Researcher: How does a small protein grip a surface that mixes greasy side chains, exposed backbone and charges of both signs? The target is a RAMA domain-containing protein from Planctomycetota.

Target sequence: MTTTDLLKRLEDRPFKPFRLHLSDGSRLDVTNAGMFVVGEDSAVLPSVWATDDEGRRYAKHWRTIALAHVVQFGDIDETVEGKRRKRK

Starting 90-residue minibinder: SNPENEEAKRVIKEIMKQLNELSKKNPSPIVDYLKKKLRKLKELFDGNDDEVYISDDDDDDDEEYITFRNRMIMIKRIYRQLREIVRRSQ

Predicted complex (target, then binder):
């Protein structure tokens, strides 16, 4: 998977959240393009969110991932067990 | 007024200068992306330094915001990517 494919997805307007599937079977969701930083070989994104005293969410911890470990990315499947129909 | 913001803006200017020079030598989508990302980050420092707004264009979850520390993490990551691109483009 190449950096170019990620950049094309990040350029979508409006931004559409997407899911990264890693080689170990884990998944990471990119829901905020403003906090996702992509490079040639790696990307960094929030891994842990927290809430401050005013009820606002912020990125508490960040995770760096190697793009070589990203096997695919795609839309977030909003269906509960994959059976949910999107309303047309 | 805020010396941490002024230092961050100085750092951003330096990184942007290097990105512009790199873009002239080796135009690429990743360099263009990093420049756009850094430009958006700079806007957060030009305004109120504790802006509670999500910088994502289509971000409608108004409870998320980019703290000063979050912004610095992204700046540092952008710089590392710039350095890596320069190193590989030799």
């Amino acid at each position: 998977m190449t950096t170019t494919d990620l950049l094309k997805r990040l350029e979508d307007r409006p931004f559409k959240p997407f899911r990264l599937h890693l080689s170990d079977g884990s998944r990471l969701d990119v829901t905020n393009a403003g906090m996702f930083v992509v490079g040639e070989d790696s990307a960094v994104l929030p891994s842990v969110w927290a809430t401050d005293d005013e009820g606002r969410r912020y990125a508490k911890h960040w995770r760096t991932i190697a793009l070589a470990h990203v096997v695919q990315f795609g839309d977030i499947d909003e269906t509960v067990e994959g059976k949910r129909r999107k309303r047309k | 007024s805020n010396p941490e913001n002024e230092e961050a803006k100085r750092v951003i200017k330096e990184i942007m200068k290097q990105l512009n020079e790199l873009s002239k030598k080796n135009p690429s989508p990743i360099v263009d992306y990093l420049k756009k990302k850094l430009r958006k980050l700079k806007e957060l420092f030009d305004g109120n330094d504790d802006e509670v707004y999500i910088s994502d264009d289509d971000d409608d979850d108004d409870e998320e915001y980019i703290t000063f520390r979050n912004r610095m993490i992204m700046i540092k990551r952008i710089y590392r990517q710039l350095r890596e691109i320069v190193r590989r483009s030799q």

Modeller: The binder sets two helices and an acidic loop against it. All structures and binding effects here are computed, and none has been tested experimentally.

Researcher: The first mutant is Y33F/M74F/R77S. Binder Y33 touches target L7, L10 and V38 and hydrogen-bonds to the F36 and V38 backbone. M74 contacts target M35, V37 and W62, while R77 meets V44 and bonds to T64. Is predicted binding enhanced?

Modeller: No, greatly diminished. No reliable bound arrangement emerges. Three interface residues change together, so none can be singled out.

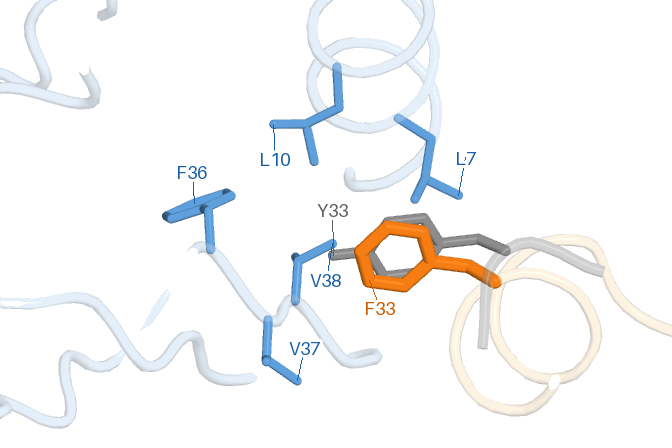
Y33F beside target L7, L10, F36 and V38, with the old side chain gray, the new orange and the target blue. Dashes in these pictures mark polar contacts in a single prediction; the text goes by what most predictions agree on, which may be fewer bonds.

Researcher: In Y65D/I85Q, loop residue Y65 lies against target D52, R56 and R57, and helical I85 against E40. Tighter or looser?

Modeller: Looser, as modelled. Q85 still meets E40, but D65 only grazes R57 and the binder shifts. Aspartate probably covers too little surface and may repel target D52.

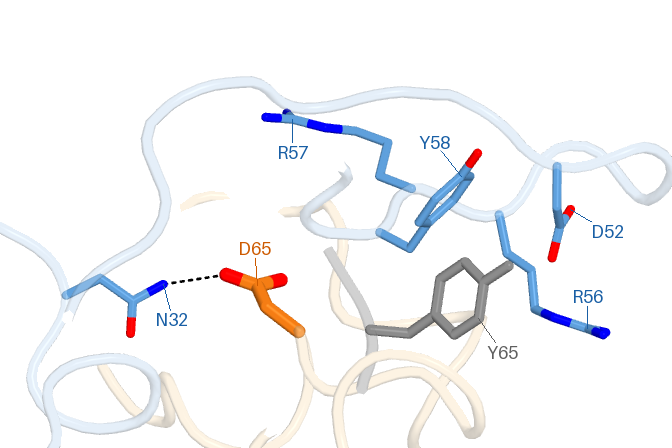
Y65D with target D52, R56, R57 and Y58.

Researcher: D59K/D62E alters two loop residues with no lasting target contact. What is the expected outcome?

Modeller: Probably improved binding, and both edits are kept. Neither new residue makes steady contact, so the interface offers no explanation.

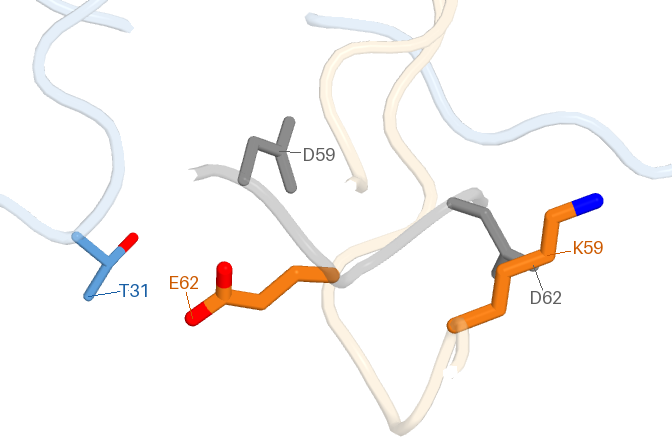
D59K/D62E near target T31, with the old binder overlaid on the new pose.

Researcher: Y33F/K37E changes two backbone binders: Y33 bonds to target F36 and V38, and K37 to A33, G34 and F36. Does modelled affinity rise over the best design so far?

Modeller: No, it falls sharply, with no trustworthy pose. Neither new side chain can donate a hydrogen bond to backbone carbonyls, which may be why.

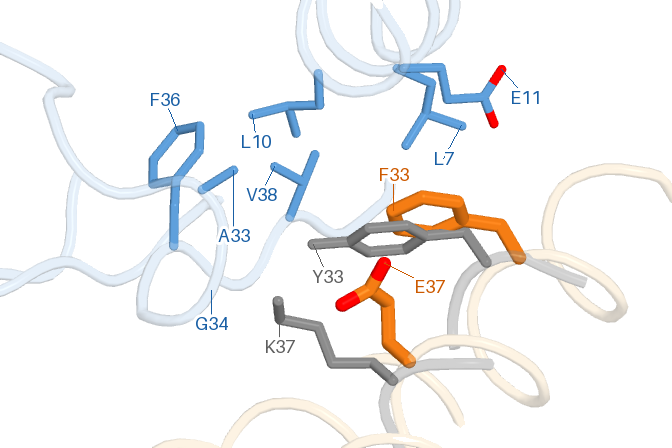
Y33F/K37E overlaid on the earlier pose, by target A33, G34, F36 and V38.

Researcher: In D60F/E64D/N70L, D60 is free, E64 meets target N32 and W49, and N70 touches M35 and W62 and bonds to the A59 backbone. Would this raise or lower binding?

Modeller: Lower it greatly, most likely. F60 settles on target N32, M35 and W49, D64 disengages, L70 loses the backbone bond, and the binder moves. The new ring may displace the loop.

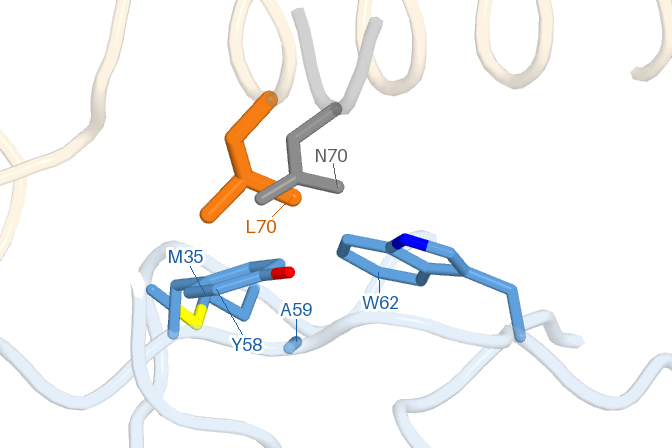
N70L with target M35, A59 and W62.

Researcher: Y33L/R88K replaces the tyrosine on target L7, L10 and V38 and an arginine paired with target E40 and D41. Plainly, does it help or harm?

Modeller: It harms predicted binding considerably. L33 merely brushes L7 and E11, and K88 pairs only with D41. Weaker anchoring at both places is a plausible cause.

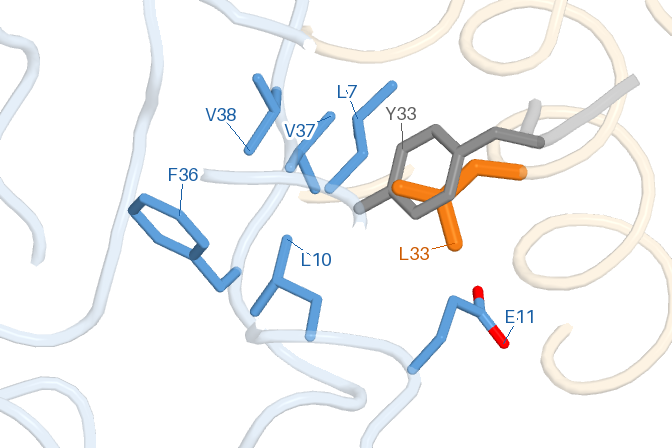
Y33L with target L7, L10, E11 and V38.

Researcher: In D56A/Y65K/R77F, D56 has no steady partner, Y65 meets target R56 and R57, and R77 touches V37, V44 and T64. Is binding enhanced?

Modeller: Yes, greatly in the prediction, and all three carry forward. F77 spreads over target V37, V38, G39, S42, A43, V44 and T64, K65 forms a salt bridge with D52, and A56 skims F15, N32 and A33. A ring probably suits that uncharged strand surface better than arginine, though no edit is isolated.

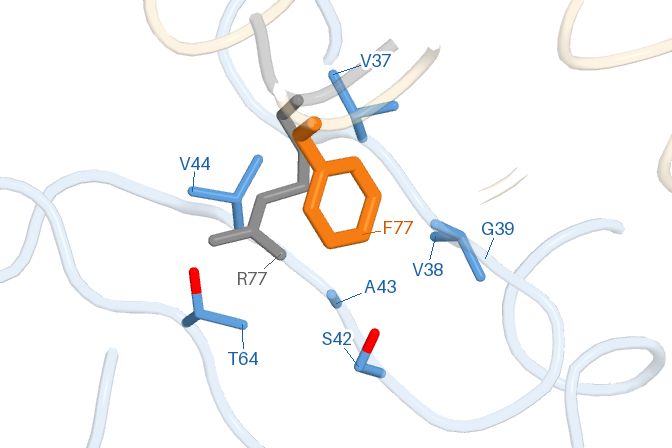
R77F with target V37, G39, S42, V44 and T64.

Researcher: In E62F/I66M/Q81S, E62 is free, I66 rests on target M35, and Q81 meets G39 and bonds to S42. Tighter or looser than the best design so far?

Modeller: Neither; predicted affinity is similar. F62 stays free, M66 keeps M35, and S81 loses the S42 bond, which appears dispensable.

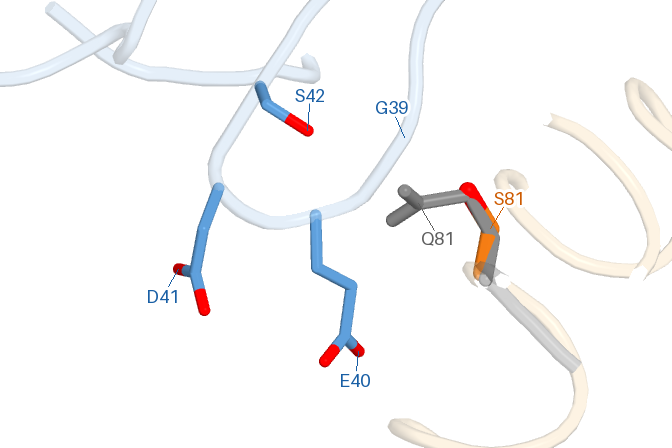
Q81S with target G39, E40 and S42.

Researcher: What is expected of Y53F/D61P? Y53 leans on target R56, and D61 grazes target K83.

Modeller: Probably unchanged binding. P61 has no partner and F53 keeps R56, so the hydroxyl seems unnecessary.

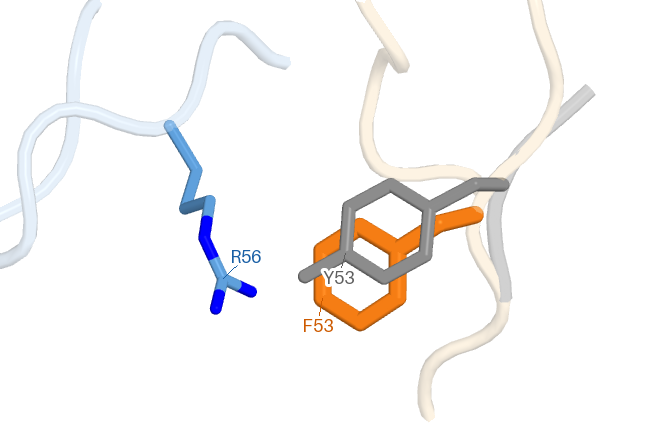
Y53F with target R56.

Researcher: In Y33F/D57N, Y33 bonds to the backbone of target F36 and V38, and D57 to that of F15. Is affinity enhanced?

Modeller: No, it is predicted to be comparable. Those bonds disappear, but F33 still covers L7, L10, V37 and V38. The earlier Y33F losses may reflect their companion edits, or an interface lacking binder F77.

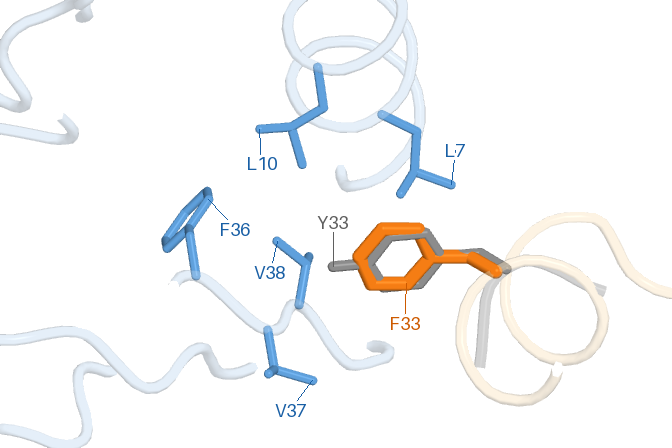
Y33F with target L7, L10, V37 and V38.

Researcher: In L34P/A56S, L34 lightly touches target V37 and V38, and A56 skims F15, N32 and A33. Would binding rise or fall?

Modeller: Fall steeply, most likely. Both positions lose contact, and binder I30 leaves target T3 and G39. Proline may distort the helix, though the serine could contribute.

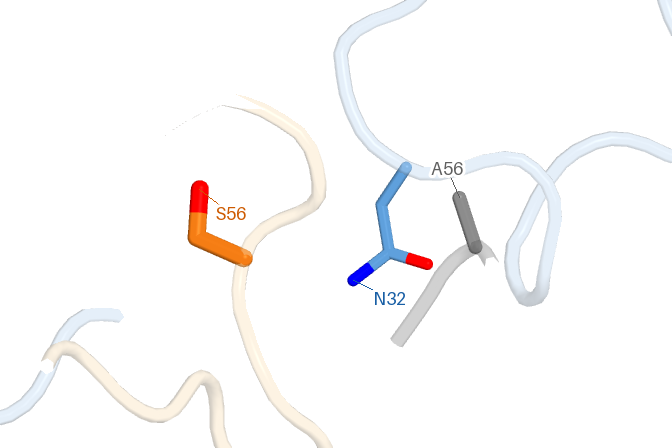
A56S near target N32, with the old binder overlaid on the new pose.

Researcher: In K37L/K65R/N70L, K37 bonds to the target's A33 and F36 backbone, K65 pairs with D52, and N70 touches W62. Help or harm?

Modeller: Neither, in the model. L37 loses those bonds but keeps target V37, R65 preserves the salt bridge, and L70 adds M35. Extra packing may offset the lost bonds.

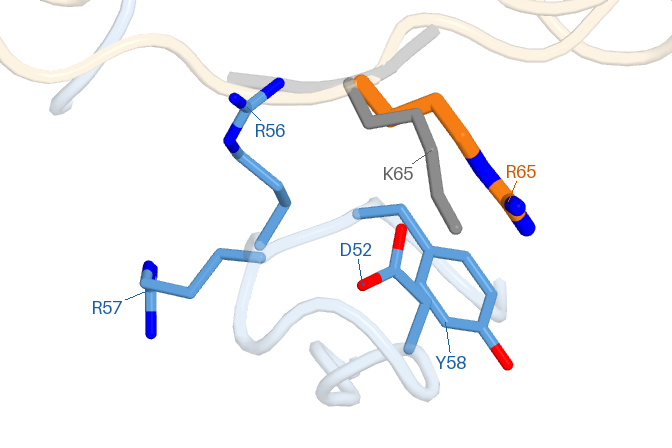
K65R with target D52, R57 and Y58.

Researcher: In I54M/E62D, I54 rests on target G34 and M35, and E62 is free. Is binding enhanced?

Modeller: No, essentially unaltered by prediction. M54 lies on N32 and G34, apparently an even trade, and D62 stays free.

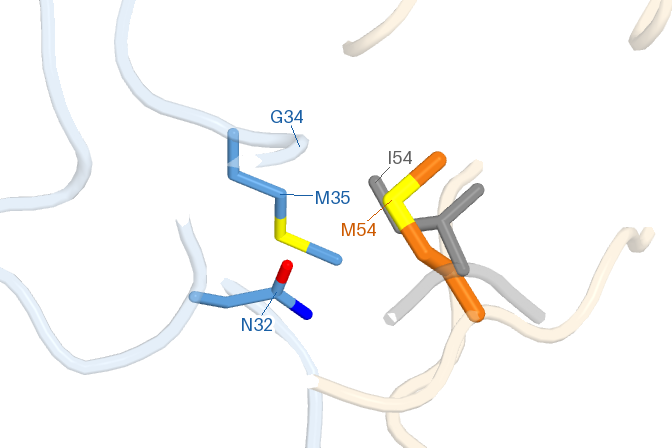
I54M with target N32, G34 and M35.

Researcher: Y53G/D57I/Q81N changes the partners of target R56, F15, and G39 with S42, respectively. Tighter or looser?

Modeller: Neither, as computed. G53 loses contact, I57 finds target T31, and N81 bonds to the E40 backbone. These contacts seem replaceable.

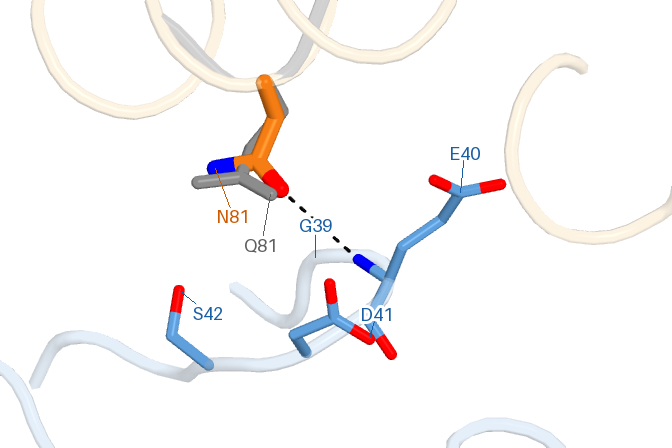
Q81N with target G39, E40 and S42.

Researcher: And the outcome of D57G/K59R? D57 bonds to the target's F15 backbone, and K59 grazes P14.

Modeller: Probably unchanged binding. R59 is free, and G57 pairs backbones with target T31, perhaps replacing the lost bond.

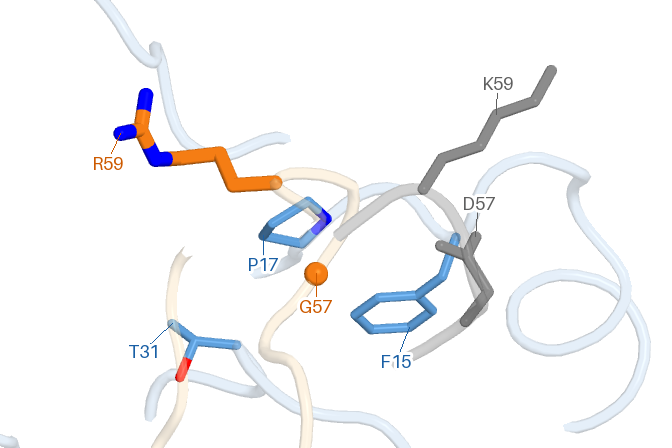
D57G/K59R near target F15, P17 and T31, with the old binder overlaid on the new pose.

Researcher: In Y33D/I73F, Y33 covers target L7, L10, V37 and V38, and I73 touches W62. Is affinity enhanced?

Modeller: No, comparable in the model. D33 keeps only L7 and sits near like-charged E11. However, F73 adds target V44 and binder K36 pairs with E11, which may compensate.

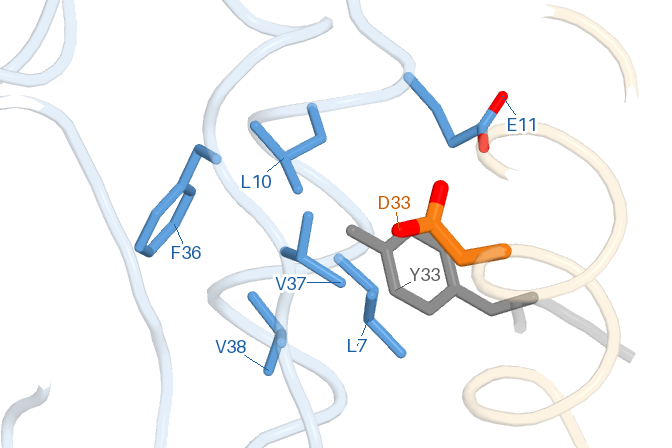
Y33D with target L7, L10, E11 and V38.

Researcher: In K59Q/K65Y, K59 grazes target P14, while K65 pairs with D52 and meets R57 and Y58. Would this raise or lower binding?

Modeller: Neither, most likely. Q59 is free, and Y65 hydrogen-bonds to D52 and lies along R56, R57 and Y58. Reversion is tolerated, so the earlier large gain probably owes more to R77F or D56A.

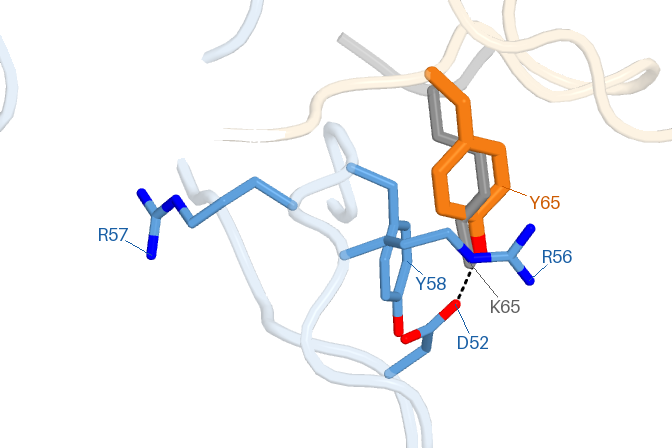
K65Y with target D52, R56, R57 and Y58.

Researcher: In Y33H/E64D, Y33 packs around target L7 and V38 and bonds to the F36 and V38 backbone, while E64 meets W49 and pairs with R57. Help or harm?

Modeller: It helps predicted binding, and both edits stay. H33 retains L7, V38 and the V38 backbone bond. D64 keeps its partners and adds a bond to N32. The shorter acid may fit better here, but its earlier appearance, alongside D60F and N70L, fared badly, and the credit cannot be divided.

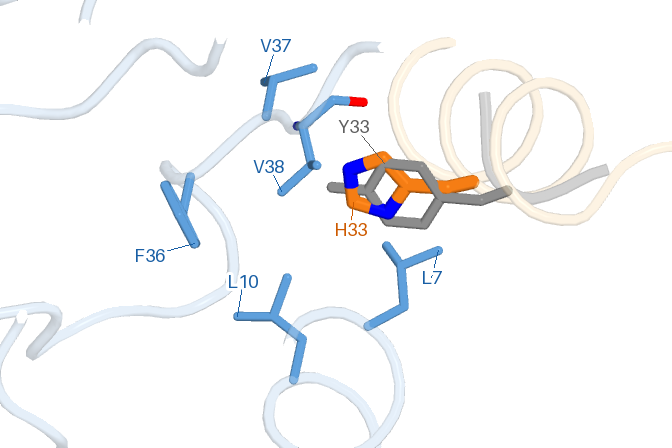
Y33H with target L7, F36 and V38.

Researcher: In K37Y/A56S/I78S, K37 bonds to the target's A33 and F36 backbone, A56 meets F15 and N32, and I78 rests on V37. Is binding enhanced?

Modeller: No, diminished in the prediction. Y37 bonds to G34 instead, S56 keeps F15 and bonds to A33, and S78 scarcely reaches V37. Lost nonpolar packing may matter, and A56S again accompanies a decline.

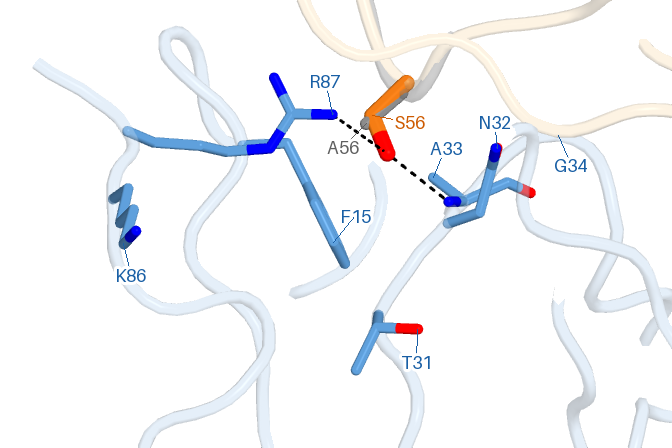
A56S with target F15, N32 and A33.

Researcher: Which design is best overall, and what does this target want?

Modeller: The best carries Y33H/D56A/D59K/D62E/E64D/Y65K/R77F. It is predicted to bind far better than the start, with a confidently modelled interface.

Final sequence: SNPENEEAKRVIKEIMKQLNELSKKNPSPIVDHLKKKLRKLKELFDGNDDEVYISADDKDDEEDKITFRNRMIMIKFIYRQLREIVRRSQ

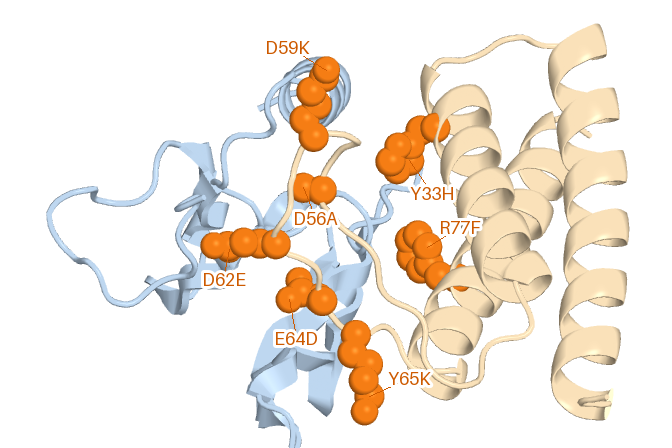
The final complex, with the target pale blue, the binder pale orange and the changed side chains as orange spheres.

Modeller: The predictions favor a nonpolar core, with binder F77, M74, I73, I78 and I66 covering target M35, V37, V44 and W62. Around it they favor histidine at binder position 33 and lysine at 37 to meet exposed backbone, alanine at 56 against target F15, aspartate at 64 by target N32 and R57, and arginine at 88 by target E40 and D41. Binder position 65 accepts lysine, arginine or tyrosine facing target D52, while 53, 57, 62 and 81 are permissive.

They argue against proline at binder position 34, acids at 37 or 65, leucine at 33, phenylalanine at 60, and serine at 56 or 78. Each appears only alongside other edits, so these cautions are inferences.